# Side-chain swaps in a nanobody against an ACB domain-containing protein

The target was an ACB domain-containing protein with the sequence: MSDLKKQFEKAAKDIMSLADRPDNDTMLRLYGLYKQGSEGDVKGPKPGFFDFVGTAKYEAWEKMAGTDSEQAMKKYVDLVKKLVG

The starting nanobody, numbered sequentially like the target, was: QVQLQESGGGLVQPGGSLRLSCAASGFPIIYDAMSWVRQAPEKGLEWVSTITEDGSSTYYKDSVKGRFTVSRDNAKNTLYLQMNSLKPEDAAQYYCARPKSSRDLRTTAGLDLRGQGTQVTVSS

Predicted structure:
Amino acid sequence: MSDLKKQFEKAAKDIMSLADRPDNDTMLRLYGLYKQGSEGDVKGPKPGFFDFVGTAKYEAWEKMAGTDSEQAMKKYVDLVKKLVG
Amino acid sequence: QVQLQESGGGLVQPGGSLRLSCAASGFPIIYDAMSWVRQAPEKGLEWVSTITEDGSSTYYKDSVKGRFTVSRDNAKNTLYLQMNSLKPEDAAQYYCARPKSSRDLRTTAGLDLRGQGTQVTVSS
Repeated sequence: MSDLKKQFEKAAKDIMSLADRPDNDTMLRLYGLYKQGSEGDVKGPKPGFFDFVGTAKYEAWEKMAGTDSEQAMKKYVDLVKKLVG
Repeated sequence: QVQLQESGGGLVQPGGSLRLSCAASGFPIIYDAMSWVRQAPEKGLEWVSTITEDGSSTYYKDSVKGRFTVSRDNAKNTLYLQMNSLKPEDAAQYYCARPKSSRDLRTTAGLDLRGQGTQVTVSS
């Protein structure tokens, strides 16, 4: 359990070192998993209609609602490992 | 644990340059747009500049356009503000900040995280 949290934190650092930025869909999935793992279910009001990037980020996090935080951390770690090789 | 730490302020003559840095710890900035805001004595907090998550768009307050350049180095988890052609009216405490949403890219109203600031003084 504490080992998973350390892996999660390492993955968050590792993603910062990618030479090429992943595509937008991958970045949104990373964001959603990161927020679910670190903060749990989506919080706060949904952004307004014209906030396209904020809406996409909110929806990516919202899709993870109900996912156990440790499961989200594991999925995040696995996805980052695939991206960093 | 989550923290922003500004540095690089100082005393400069009008027309001079400074480069501010903002080191983030406890979270990766790669997922967030990042902003610079400032506060002069006896004035409210003023938005200065914002850079998007991927760095593809930058936004500036009209009075600093052409003089200031915002940038980010995601590998170092760091935000920068290059300030050239400094004027007395630019003297302020400068803060880096994380906006809550893309609607807050040009305001100070939607900031969910802000550092302690670094002082920029321009001799008159």

All structures and effects on binding described here were computed, and none was tested experimentally.

## Trial 1: E53D

With E53D, predicted binding weakened relative to the starting nanobody, which remained the working design. Glu53 in CDR2 had formed a salt bridge with target Lys57, whereas the variant could not be placed confidently on the target. Aspartate keeps the charge but is one methylene shorter, so the bridge may have needed the reach of glutamate.

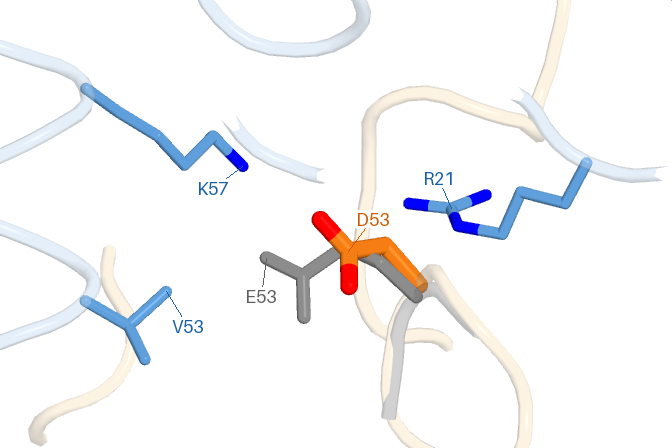
E53D beside target Arg21, Val53 and Lys57, with the old side chain in gray, the new one in orange and target residues in blue. In every panel, a dashed line is a polar contact in that particular model; only those that persist from model to model count as bonds in the text.

## Trial 2: S102I

The predicted affinity conferred by S102I trailed that of the working design, and the swap was dropped. Ser102 in CDR3 had made two hydrogen bonds to target Asp51, one involving backbone. Isoleucine has no hydroxyl to offer a carboxylate, a plausible cost, although no reliable pose emerged to confirm it.

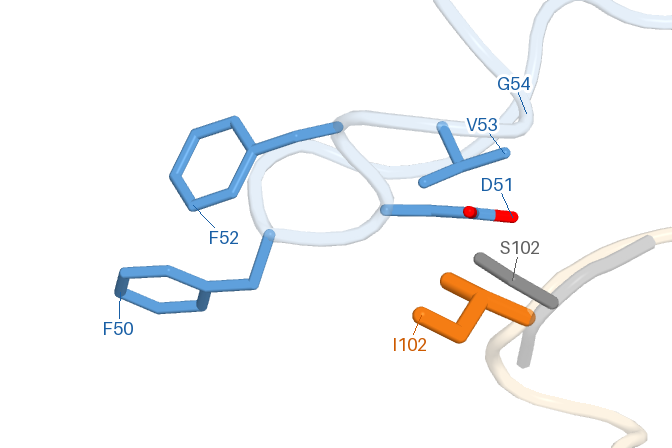
S102I with target residues Phe50 through Gly54.

## Trial 3: P99V

In mutant P99V, modeled binding was enhanced, and the swap entered the working design. Neither proline nor valine at this CDR3 position made steady contact with the target. Elsewhere, binder Arg103 gained packing against target Val53, while hydrogen bonds from binder Ala75 to target Met16 and from binder Ser102 to target Asp51 were lost. The benefit was presumably indirect, perhaps because removing the proline ring let the loop settle differently.

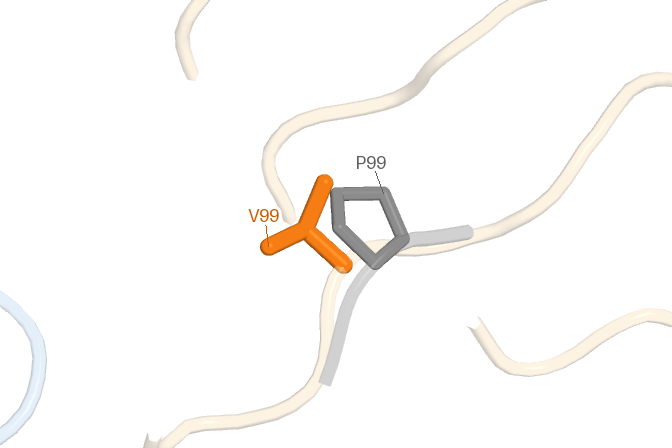
P99V, with no target residue near enough to be drawn.

## Trial 4: Y31M

For Y31M, computed binding was far weaker than for the working design, so tyrosine stayed. Binder Tyr31 in CDR1 had nestled among the target's helical residues Met27, Leu30, Tyr31, Tyr34 and Tyr76, with a hydrogen bond to target Tyr76 and a backbone hydrogen bond to target Lys57. The variant's placement was uncertain. Methionine is hydrophobic but lacks the ring and hydroxyl that probably suited this pocket.

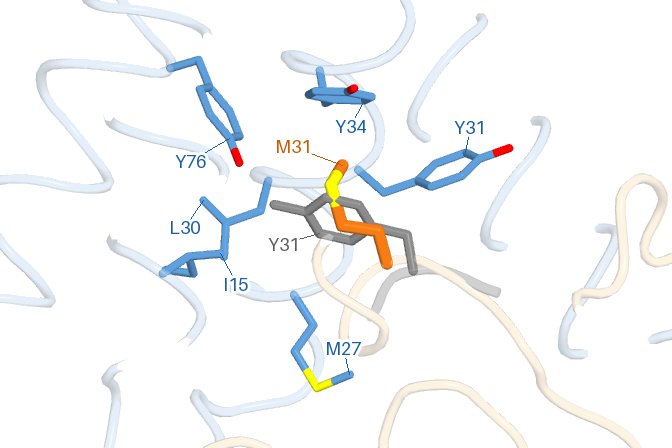
Y31M among target Ile15, Met27, Leu30, Tyr31, Tyr34 and Tyr76.

## Trial 5: S101P

The affinity predicted for S101P exceeded that of the working design, and the swap was carried forward with P99V. Ser101 in CDR3 had by now only grazed target Pro47, Gly54 and Tyr58, whereas proline packed against target Trp61. Resting a rigid, nonpolar ring on the indole may have outweighed two apparent costs: binder Asp32 lost its salt bridge with target Lys57, and binder Arg103 brought its positive charge near that same lysine.

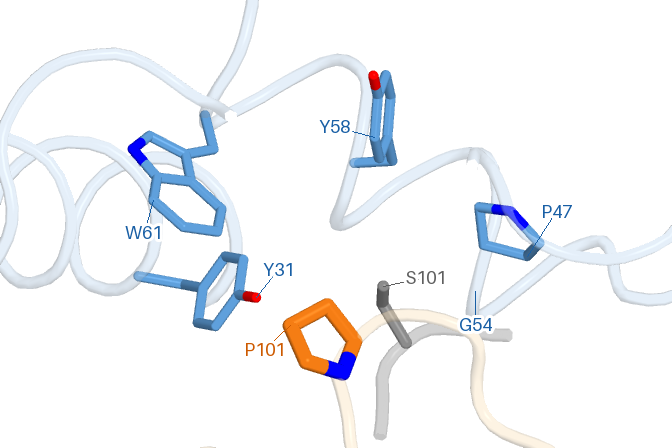
S101P with target Tyr31, Pro47, Gly54, Tyr58 and Trp61.

## Trial 6: R103K

Mutant R103K showed greatly diminished binding in the model and was set aside. Arg103 in CDR3 had lain against target Asp51, Val53 and Gly54 and formed a salt bridge with the aspartate. No dependable pose was found with lysine. Positive charge alone seemed insufficient, perhaps because arginine's flat guanidinium group offers more packing surface and more ways to meet a carboxylate.

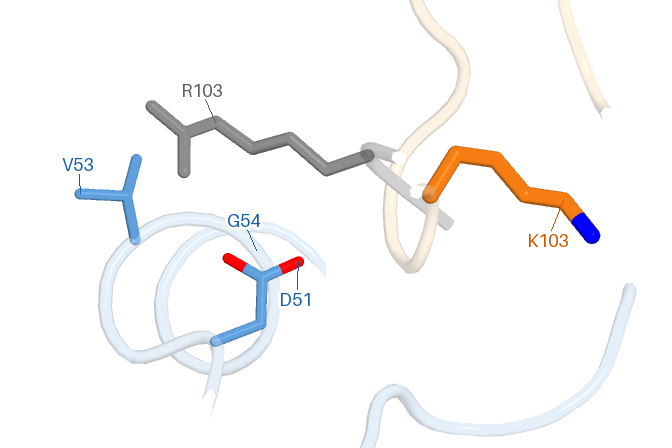
R103K beside target Asp51, Val53 and Gly54.

## Trial 7: S102I

When S102I was tried alongside Val99 and Pro101, predicted binding fell far below that of the working design, and serine was retained. Binder Ser102 had only brushed target Pro45, Pro47, Gly48 and Asp51, while isoleucine packed against target Gly44, Pro45 and Pro47. Binder Arg103 no longer sat near target Lys57, but it also lost its packing on target Asp51. Taken together, the two isoleucine trials suggested that a bulky, branched residue here disturbed how CDR3 met that aspartate.

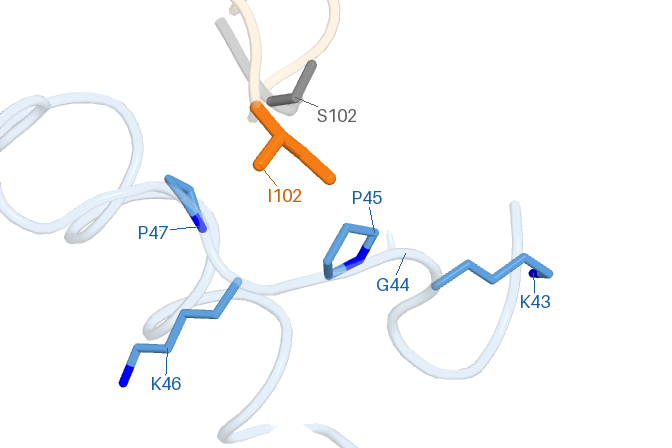
S102I with target residues Lys43 through Pro47.

## Trial 8: T107S

The computed affinity conferred by T107S surpassed that of the working design, and the swap joined P99V and S101P. It removed a methyl group from CDR3 while keeping the hydroxyl. Neither residue touched the target consistently, so the contacts did not explain the gain.

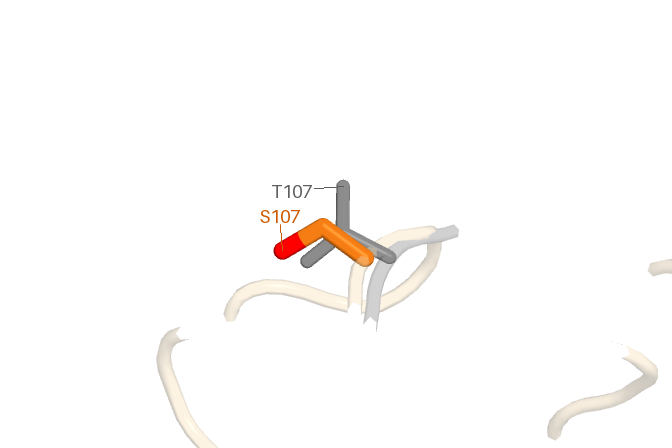
T107S, with no target residue within drawing distance.

## Trial 9: A109E

In mutant A109E, expected binding was sharply diminished, and alanine was kept. This CDR3 position had no steady target contact before or after. Although binder Ser102 gained packing on target Pro47, binder Pro101 lost its contact with target Trp61, and binder Arg103 lost its salt bridge with target Asp51. The larger, charged side chain may have rearranged the loop from a distance.

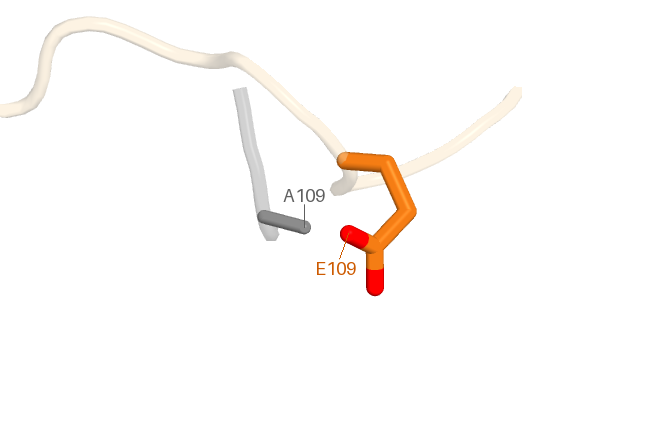
A109E, with no target residue close enough to appear.

## Trial 10: Y31W

With Y31W, modeled binding weakened greatly relative to the working design, and the swap was rejected. Tryptophan still packed against target Met27, Leu30, Tyr31 and Tyr34 and kept the backbone hydrogen bond to target Lys57. However, it lost both the packing and the hydrogen bond with target Tyr76, and binder Asp54 lost contact with target Arg21. The pocket appeared to favor the size and hydroxyl of tyrosine over a larger aromatic surface.

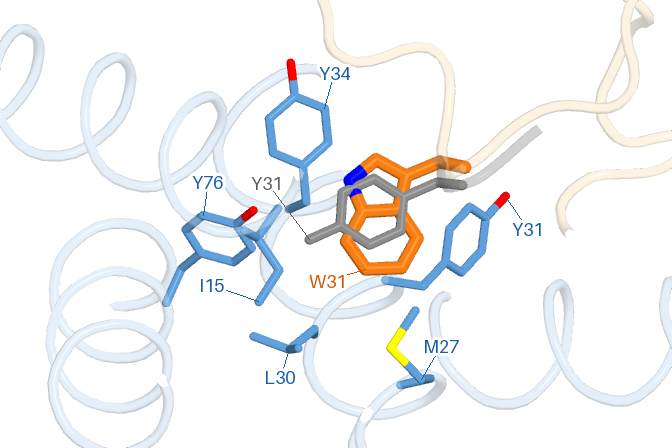
Y31W among target Ile15, Met27, Leu30, Tyr31, Tyr34 and Tyr76.

## Trial 11: I29F

The affinity predicted for I29F lagged far behind that of the working design, so isoleucine remained. Ile29 in CDR1 had no steady contact with the target, and the variant could not be positioned reliably, leaving no direct explanation. One possibility was that the larger ring distorted the loop presenting binder Pro28, Ile30 and Tyr31.

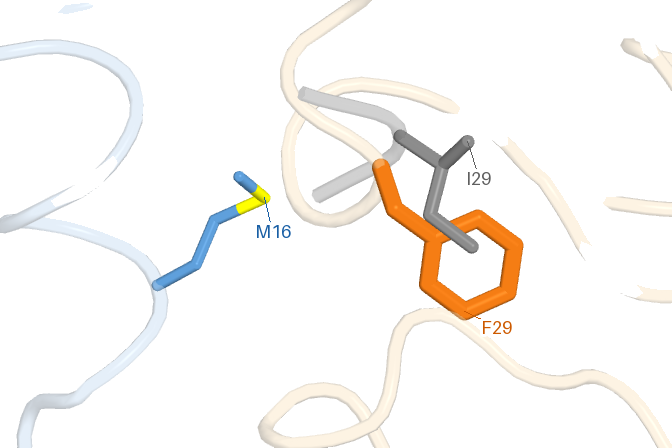
I29F with target Met16.

## Trial 12: P101L

Mutant P101L had much diminished binding in the prediction and was discarded. Binder Pro101 had rested on target Trp61, whereas leucine only skimmed target Pro47 and Asp51. Binder Ser102 lost the packing it had by then on target Pro45, and binder Arg103 lost its salt bridge with target Asp51. Binder Ile30 gained contact with target Ile15 and binder Asp32 regained its bridge to target Lys57, evidently without compensating. Proline's shape and backbone restraint probably mattered more than hydrophobicity alone.

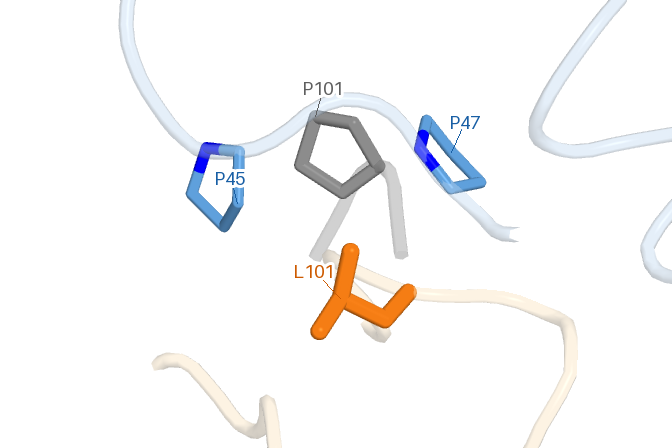
P101L near target Pro45 and Pro47, with the old binder laid onto the new pose.

## Trial 13: P28Y

For P28Y, computed binding was far weaker than for the working design, and proline stayed. Pro28 in CDR1 had packed against target Ala12, Met16 and Tyr34. Tyrosine kept those partners and added target Lys13, so the contacts did not account for the loss. Proline may have helped hold CDR1 in a favorable shape.

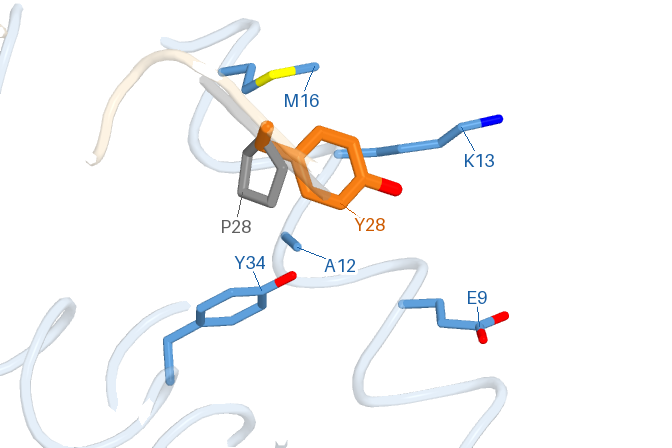
P28Y beside target Glu9, Ala12, Lys13, Met16 and Tyr34.

## Trial 14: P101S

The modeled affinity conferred by P101S fell far short of that of the working design, which kept its proline. The restored serine gave up target Trp61 and made only glancing contact with target Asp51, and the pose shifted. Binder Ser102 lost its packing on target Pro45, while binder Arg103 lost both its bridge to target Asp51 and its packing on target Val53. As with leucine, the bridge from binder Asp32 to target Lys57 returned, suggesting that it was worth less than the CDR3 arrangement supported by proline.

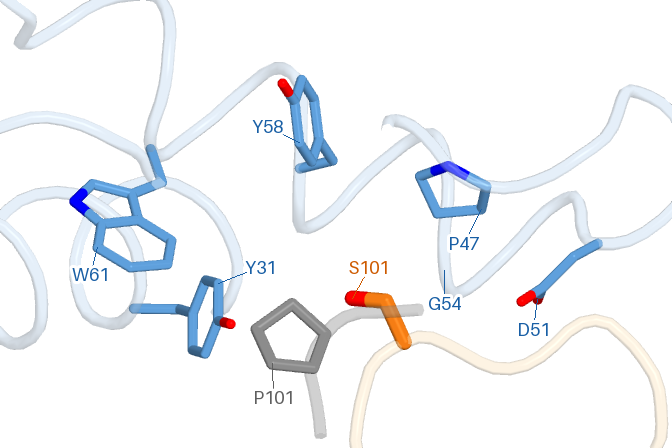
P101S with target Tyr31, Pro47, Asp51, Gly54, Tyr58 and Trp61.

## Trial 15: I30L

In mutant I30L, predicted binding was strongly diminished, and the swap was not kept. Ile30 in CDR1 had packed against target Met27, whereas leucine lay against target Ile15 and Met16 instead. Because the two side chains differ only in branching, isoleucine's shape probably directed it toward Met27, which also lined the pocket holding binder Tyr31.

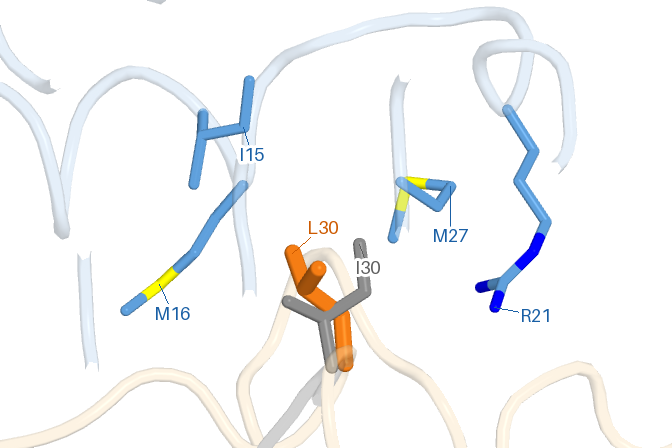
I30L among target Ile15, Met16, Arg21 and Met27.

## Trial 16: Y31I

With Y31I, expected binding dropped far below that of the working design, and tyrosine was retained. No trustworthy pose replaced the one in which binder Tyr31 filled the helical pocket and hydrogen-bonded to target Tyr76. Short, branched isoleucine could presumably do neither. Like methionine and tryptophan, it lacked the phenolic hydroxyl, although no swap separated the role of that group from the role of shape.

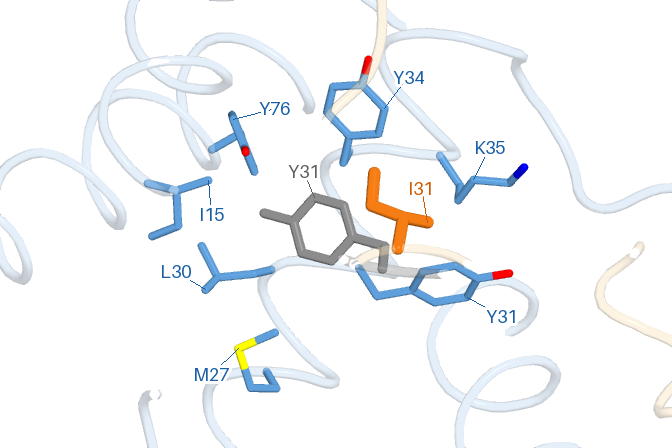
Y31I laid onto the earlier design's pose, with target Ile15, Met27, Leu30, Tyr31, Tyr34, Lys35 and Tyr76.

## P99V/S101P/T107S and the preferences of the target

The best design was P99V/S101P/T107S, which had a confidently modeled interface and was predicted to bind far better than the starting nanobody.

Its sequence was: QVQLQESGGGLVQPGGSLRLSCAASGFPIIYDAMSWVRQAPEKGLEWVSTITEDGSSTYYKDSVKGRFTVSRDNAKNTLYLQMNSLKPEDAAQYYCARVKPSRDLRSTAGLDLRGQGTQVTVSS

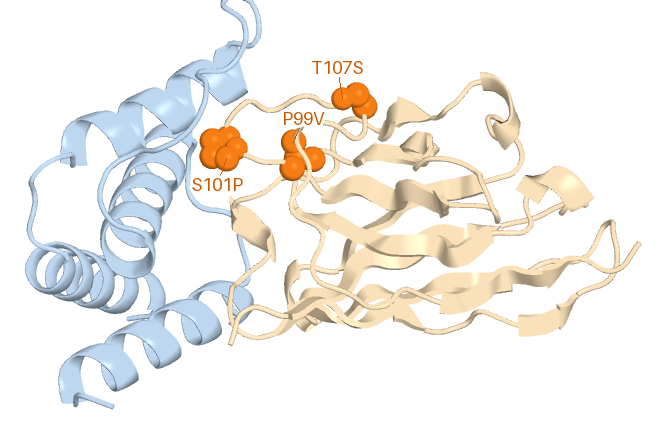
The final complex, with the target in pale blue, the binder in pale orange and the P99V/S101P/T107S side chains as orange spheres.

On the target's helices, the predictions favored a closely fitted CDR1: Pro28 against target Ala12, Met16 and Tyr34, a β-branched Ile30 against target Met27, and Tyr31 in the hydrophobic pocket, hydrogen-bonded to target Tyr76. In CDR2 they favored the longer acidic side chain of Glu53 opposite target Lys57. Binder Asp54 and framework Asn77 also touched target Arg21 and Met16, respectively, but were never varied.

In CDR3, the predictions favored a rigid Pro101 on target Trp61, a small Ser102 beside target Pro45, and Arg103 bridging to target Asp51 while packing on target Val53. Binder Val99 and Ser107 helped without steady contacts of their own.

The predictions argued against added bulk at binder positions 28, 29 and 102, glutamate at 109, and every replacement tried for binder Tyr31 or Pro101. Even the conservative swaps E53D, R103K and I30L lowered predicted binding, suggesting that this target favored side chains of a particular length and shape as well as a matching charge or hydrophobicity.